The target is a bacterial protein of the nucleotidyltransferase family. Its binding site combines an exposed β-strand, a hydrophobic patch formed by neighbouring helices and loops, and a rim of charged residues.

Target sequence: MAIPPIQDDLREFLRLLGAKGARFLLVGGYAVNYYGYVRATGDMDVWVGPSAENAERVAAAIREFGFDVPELSPELFTDPDAVVRMGERPFRIEVLTTISGVAFDECYEKRVVEHLGDTEVPFISLDHLKTNKRAAGRPKDRADVHELSARRRRRTP

The starting minibinder, of 66 residues: MSVVVRYYPDANGETRSEEIDGVRFVVPLDDDLPPPLRYFVIFRRDDEELADRVLERVRERARRRR

Predicted structure:
């Protein structure tokens, strides 16, 4: 599998998360691109572990990234209903605490870590990505599962 | 639920946040910032389409002030 291209500013955010010791996973479109055909698109979807300790680290990374603002509090990153977005397409980061059908700690244990220079890029595993997409259940998500299943079968011994 | 909008820097060098129809934005107005740093949006999951619409209006306001 090949890591999709990641724009330099987006890569800097991932580096800061790593530097703060935050636990996170790339999910959504970037993960689909990693396991399928590479096409750079849309948001970089970052799923963060929802513990209070990790929320502090995520908030610290966002502050150093450039948003040292009163509206940013660690409580955002323990709230399953809150979504934080930074920037605008095609350079938009979306930070989430929950995704459908899977639990963070289980997915984190099975993560697939790639490296882009000094930056660790942890992806949700293929099996967990498919579970997430099945639970989400939109026509797009079902199509993604079909494509991901076909590609895995052809490429796995 | 609230989404926060903040302009950075605002027209007078002050920091602002606004709510428009339950959407609050934190928006840096400085063109020298990297694209991911231009907008900071907090919203609730059910408000995503509203957040997108309001962000477009905020972006148009920022462009006209320049």
């Amino acid at each position: 599998m090949a890591i999709p291209p990641i724009q330099d500013d987006l890569r800097e955010f991932l580096r800061l998360l790593g530097a703060k010791g935050a636990r996170f996973l790339l999910v959504g479109g970037y993960a689909v691109n990693y396991y399928g055909y590479v096409r750079a698109t849309g948001d970089m979807d970052v799923w963060v572990g929802p513990s209070a300790e990790n929320a502090e680290r995520v908030a610290a990374a966002i502050r150093e990234f450039g948003f040292d603002v009163p509206e940013l509090s660690p409580e955002l990153f323990t709230d399953p209903d809150a979504v934080v977005r930074m920037g605008e397409r095609p350079f938009r980061i979306e930070v989430l605490t929950t995704i459908s059908g899977v639990a963070f700690d289980e997915c984190y244990e099975k993560r697939v870590v790639e490296h882009l220079g000094d930056t660790e890029v942890p992806f949700i595993s293929l099996d967990h990505l498919k579970t997430n997409k099945r639970a989400a259940g939109r026509p797009k998500d079902r199509a993604d599962v079909h494509e991901l299943s076909a590609r895995r079968r052809r490429r796995t011994p | 639920m609230s989404v926060v909008v903040r302009y950075y820097p605002d027209a007078n060098g002050e920091t602002r946040s606004e709510e428009i129809d339950g959407v609050r934005f934190v928006v840096p107005l400085d063109d020298d910032l990297p694209p991911p740093l231009r907008y900071f949006v907090i919203f609730r999951r059910d408000d995503e389409e509203l957040a997108d619409r309001v962000l477009e209006r905020v972006r148009e306001r920022a462009r006209r002030r320049r």

Nothing here is measured: every structure and outcome is a computed prediction. Binder strand 4 and its flanking residues form backbone hydrogen bonds with target D81, V83, R85 and G87. Each variant is made from the incumbent, the best design so far, and mutations always refer to the binder.

## R6V

Problem: Which is predicted to bind more strongly, R6V or the starting design?

Solution: Neither; they look equivalent, and the start remains the incumbent. On strand 1, arginine lies against target V69 and forms a salt bridge with target E71. Valine keeps neither contact, so both seem dispensable.

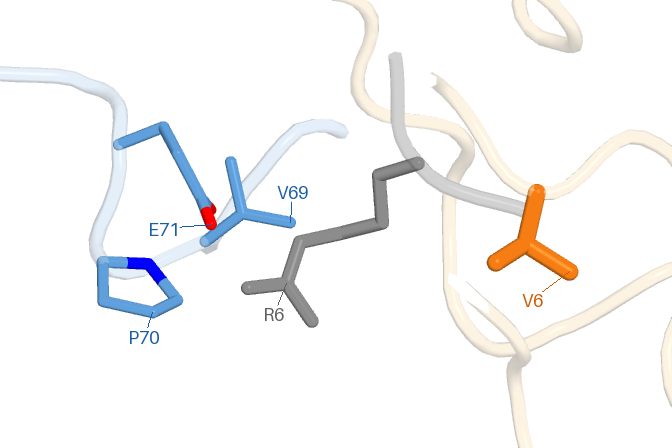
R6V beside target V69, P70 and E71, with the old side chain gray, the new one orange and target residues blue. Only one of the repeated predictions is pictured each time, with dashes for its possible hydrogen bonds; the discussion ignores those that don't recur across predictions.

## Y39R

Problem: Does Y39R weaken predicted binding?

Solution: Yes, greatly, so tyrosine stays. This loop residue rests on target G87 and E88, sharing a backbone hydrogen bond with the glycine. With arginine, no reliable binding arrangement emerges, suggesting that the ring helps seat the entrance to strand 4.

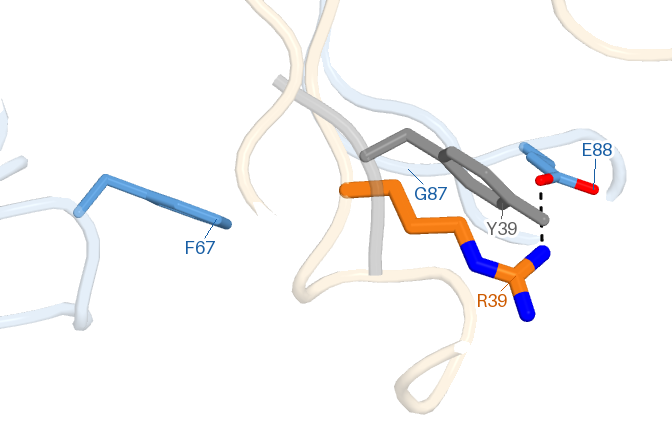
Y39R with target F67, G87 and E88.

## L37M

Problem: How does L37M compare with the incumbent?

Solution: It probably matches it and is not kept. Leucine in this loop touches target F65, while flexible methionine also reaches target G87 and F91. That brings no net benefit, perhaps because binder R45 loses its packing against target D81.

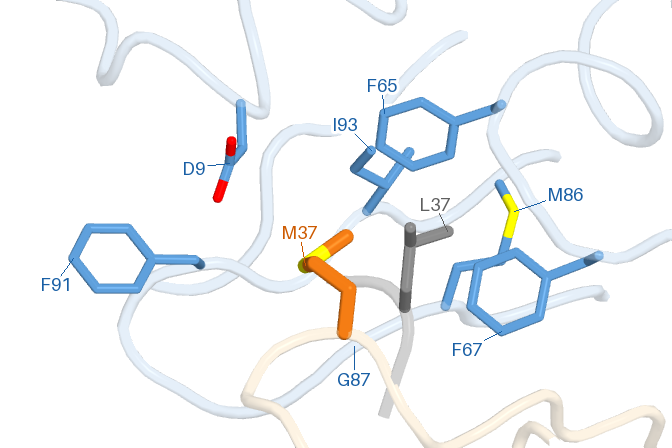
L37M amid target residues including F65, G87 and F91.

## F40L

Problem: A colleague expects F40L to bind more poorly. Do the predictions agree?

Solution: No, they favor it, and it becomes the incumbent. On strand 4, phenylalanine contacts target F67, V69, L72, V84 and M86; leucine retains only F67. Lost contacts do not explain a gain, though a smaller hydrophobic side chain may fit with less strain.

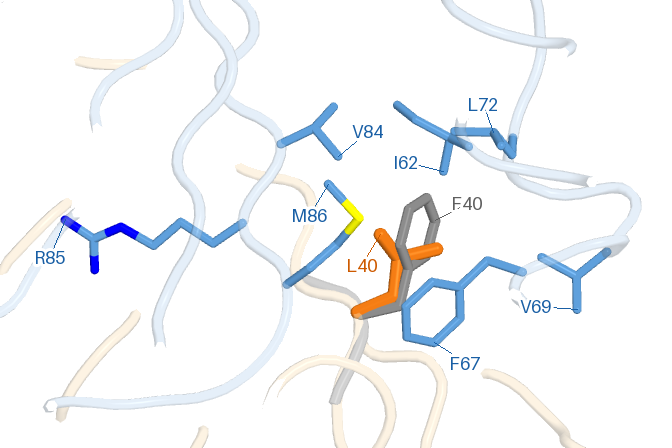
F40L facing target F67, V69, L72, V84 and M86.

## F43A

Problem: Which has the stronger modelled binding, F43A or the incumbent?

Solution: The incumbent, which stays. Alanine preserves the strand 4 backbone bond to target V83 but removes the ring lying across target V83 and R85. Binder V26, P34 and P35 also lose contacts. Strand pairing apparently benefits from side-chain cover.

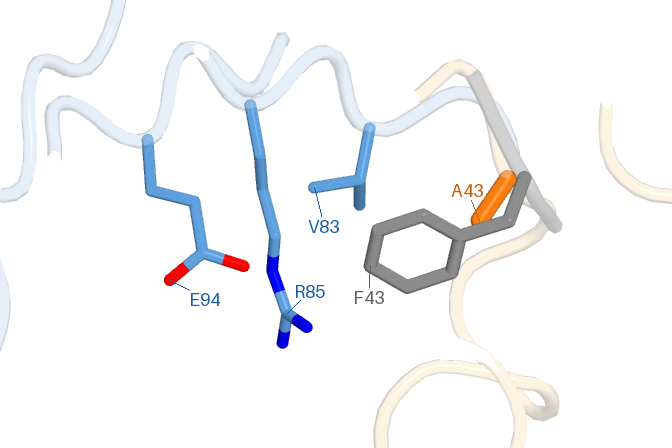
F43A with target V83, R85 and E94.

## N12R

Problem: Is N12R predicted to make a weaker binder?

Solution: No, computed binding is about the same, and the incumbent stands. Neither side chain steadily reaches the target from this loop, so the added charge seems to lack a partner.

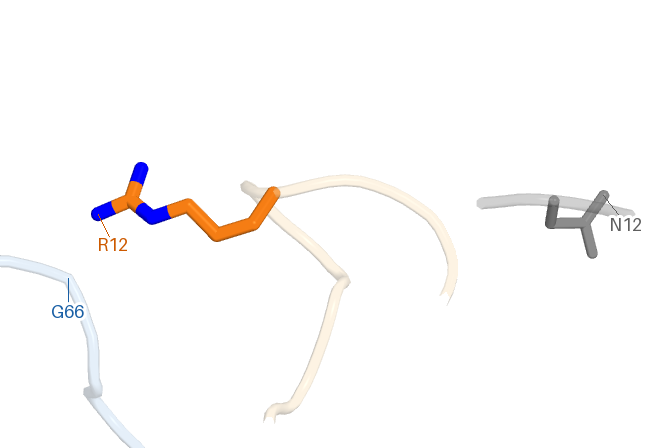
N12R near target G66, with the old binder overlaid on the new pose.

## P36D

Problem: How does P36D fare against the incumbent?

Solution: It probably underperforms, so proline stays. This loop proline nestles among target D9, L10, F65 and F91, with a backbone bond to target G87. Aspartate merely grazes target E88, and binder P35 and L37 lose contacts too. A rigid, nonpolar ring likely suits this pocket better than a charge.

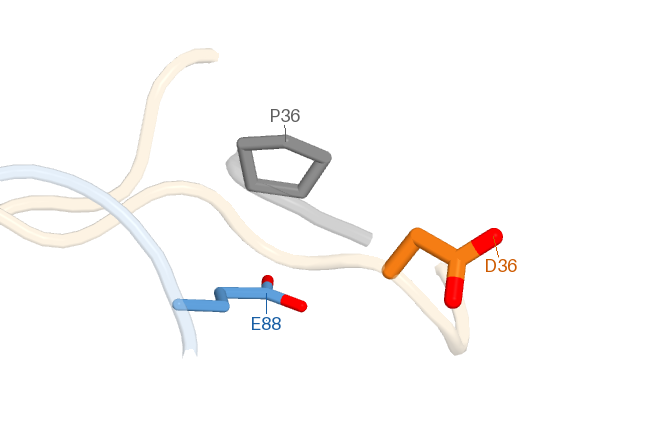
P36D near target E88, with the old binder overlaid on the new pose.

## L37I

Problem: Is a colleague justified in expecting poorer binding from L37I?

Solution: Yes, predicted binding weakens, and leucine stays. Isoleucine keeps target F65 and F67 but trades target G66 for M86. Despite new contacts elsewhere, binder P35 leaves target F91 and binder P36 leaves target L10. Branching close to the backbone may distort the loop.

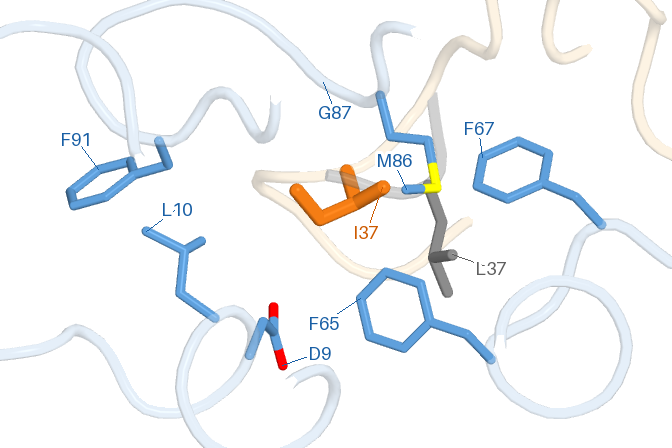
L37I amid target residues including F65, F67 and M86.

## D52L

Problem: Which ranks higher in predicted binding, D52L or the incumbent?

Solution: Neither, so aspartate stays. From helix 1 it forms salt bridges with target R85 and R92, which leucine only brushes. Such bridges may contribute little because water competes for the charges.

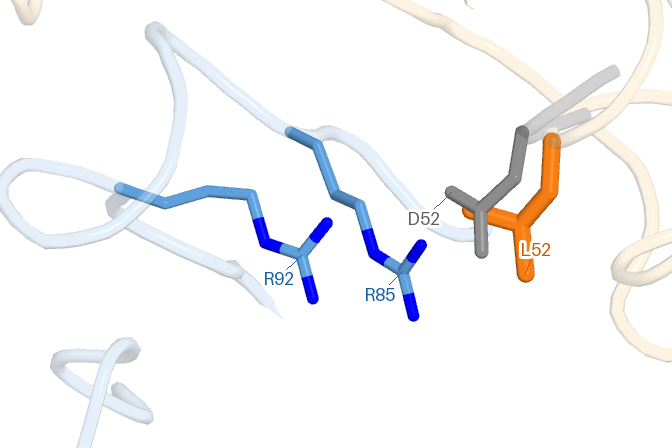
D52L with target R85 and R92.

## D10T/N12R/F25V

Problem: Does D10T/N12R/F25V weaken modelled binding?

Solution: No, predicted binding strengthens, and all three mutations carry forward. Loop residue T10 meets target G66, whereas aspartate has no steady contact. Binder positions 12, in the same loop, and 25, on strand 3, stay clear of the target. Reducing negative charge may suit this acidic site, but no single mutation can take the credit.

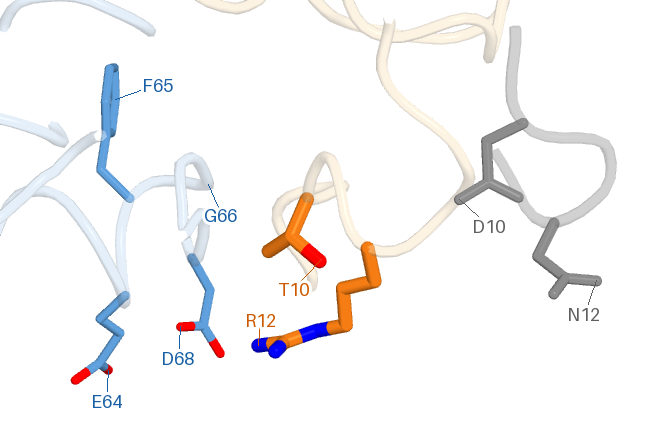
D10T/N12R near target E64, F65, G66 and D68, with the old binder overlaid on the new pose.

## V3D

Problem: How does V3D measure up to the incumbent?

Solution: It probably outperforms it and is kept. Neither residue at this loop position contacts the target, so the effect is presumably indirect. Binder Y8 gains target P70 and E71, and binder P34 regains target D9.

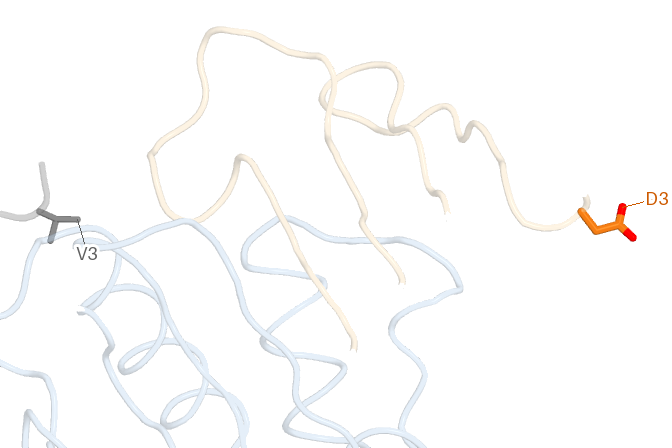
V3D, with the old binder overlaid on the new pose and no target residue near enough to draw.

## L37E

Problem: A colleague predicts poorer binding for L37E. Does that hold?

Solution: Yes, computed binding is weaker, and the incumbent stands. Glutamate abandons leucine's contacts with target F65, G66 and F67, scarcely reaching target G87, and the binder shifts. A carboxylate is probably unwelcome beside these aromatic rings and target D9.

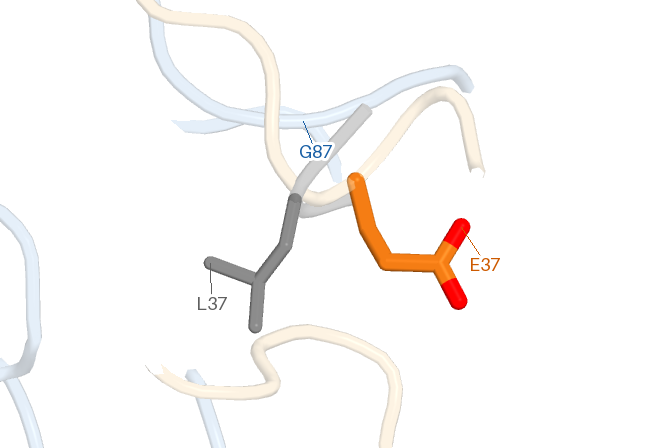
L37E near target G87, with the old binder overlaid on the new pose.

## L37R

Problem: Which is expected to bind more strongly, L37R or the incumbent?

Solution: They look equivalent, so leucine stays. Arginine lies against target F65, hydrogen-bonds to its backbone and forms a salt bridge with target D9. Its long stem and positive tip plausibly compensate for leucine's lost packing, as glutamate cannot.

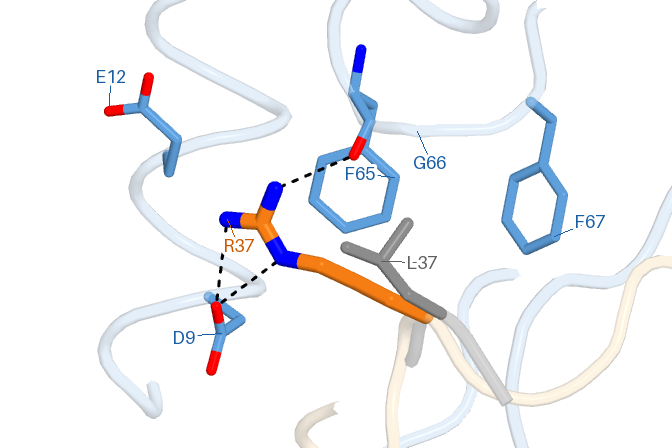
L37R with target D9, E12, F65, G66 and F67.

## T15V

Problem: Does T15V lower predicted affinity?

Solution: No, predicted affinity rises, giving a new incumbent. Both strand 2 residues only skim target V69. Valine may steady the sheet and adjoining loop: binder T10 now meets target D68, binder V26 meets target F67, and binder R12 hydrogen-bonds to the target F65 backbone.

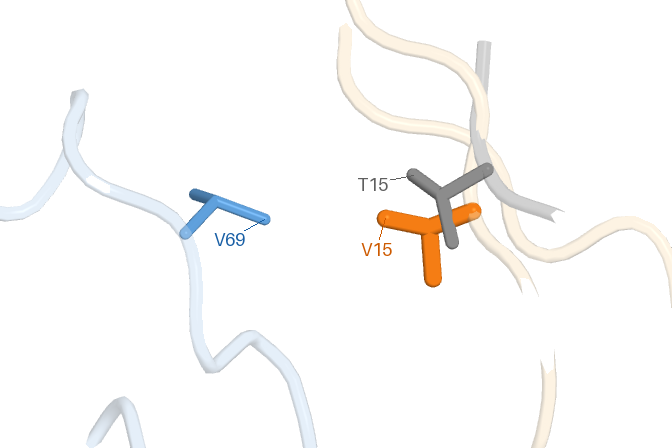
T15V beside target V69.

## R12M

Problem: How does R12M perform against the incumbent?

Solution: It probably falls short, so arginine stays. Methionine exchanges the hydrogen bond to target F65 for packing against target G66 and F67. Binder T10 loses target D68 and binder V26 loses target F67, so methionine may be displacing useful contacts.

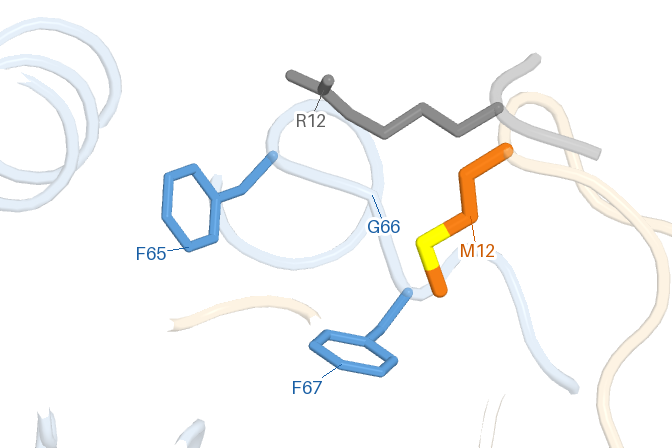
R12M with target F65, G66 and F67.

## R12I

Problem: Would you share a colleague's expectation that R12I binds more poorly?

Solution: No, predicted binding is comparable, and the incumbent remains. Isoleucine also gives up the hydrogen bond, but touches target G66 without disturbing other contacts. Losing that bond alone therefore seems insufficient to explain methionine's result.

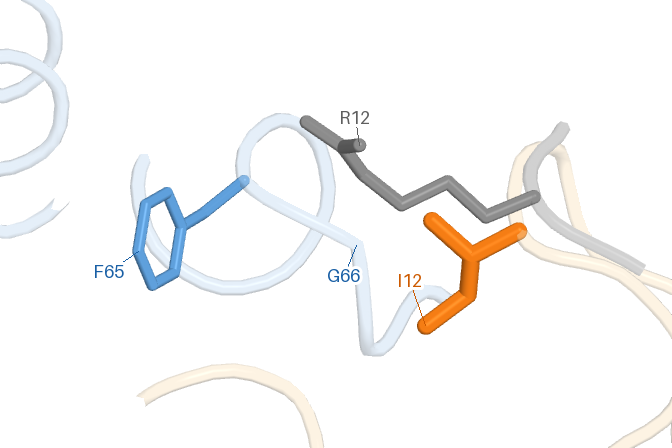
R12I with target F65 and G66.

## V26Q

Problem: Which leads in computed binding, V26Q or the incumbent?

Solution: Neither, and valine stays. On strand 3, glutamine keeps target F67 and replaces contact with target V69 by a hydrogen bond to target E71, apparently an even trade.

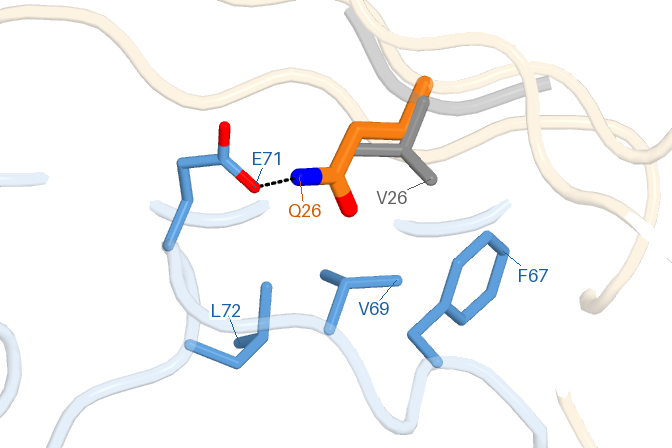
V26Q with target F67, V69, E71 and L72.

## R44D

Problem: Is R44D expected to weaken binding?

Solution: No, predicted binding is essentially unchanged, and the incumbent stands. A strand 4 salt bridge with target D81 gives way to neighbouring like charges, and binder R45 loses its hydrogen bond to target T98. The contacts do not explain this tolerance.

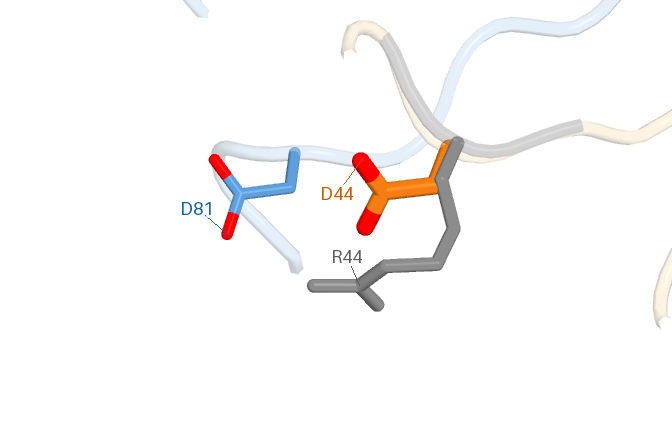
R44D beside target D81.

## What the predictions favor

The best design carries V3D/D10T/N12R/T15V/F25V/F40L and is predicted to bind far better than the start, with a confidently modelled interface.

Its sequence: MSDVVRYYPTARGEVRSEEIDGVRVVVPLDDDLPPPLRYLVIFRRDDEELADRVLERVRERARRRR

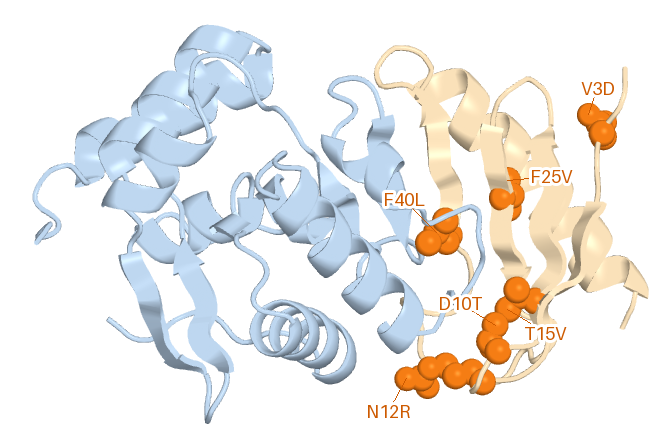
The final complex, with the target pale blue, the binder pale orange and side chains that differ from the start as orange spheres.

The predictions favor a binder whose residues 39 to 45 pair with the target's exposed strand, supported by well-fitting side chains: tyrosine at 39, leucine over phenylalanine at 40, and an aromatic ring at 43. The preceding loop does best with proline at 36 and, at 37, leucine, methionine or arginine against target F65.

Around this core, they favor binder D3, V15 and the combination of T10, R12 and V25, probably in part through indirect effects. The salt bridges from binder positions 6, 44 and 52 each appear dispensable, and position 26 accepts valine or glutamine. The mutations to avoid are Y39R above all, then acidic residues at 36 or 37, isoleucine at 37, alanine at 43 and methionine at 12.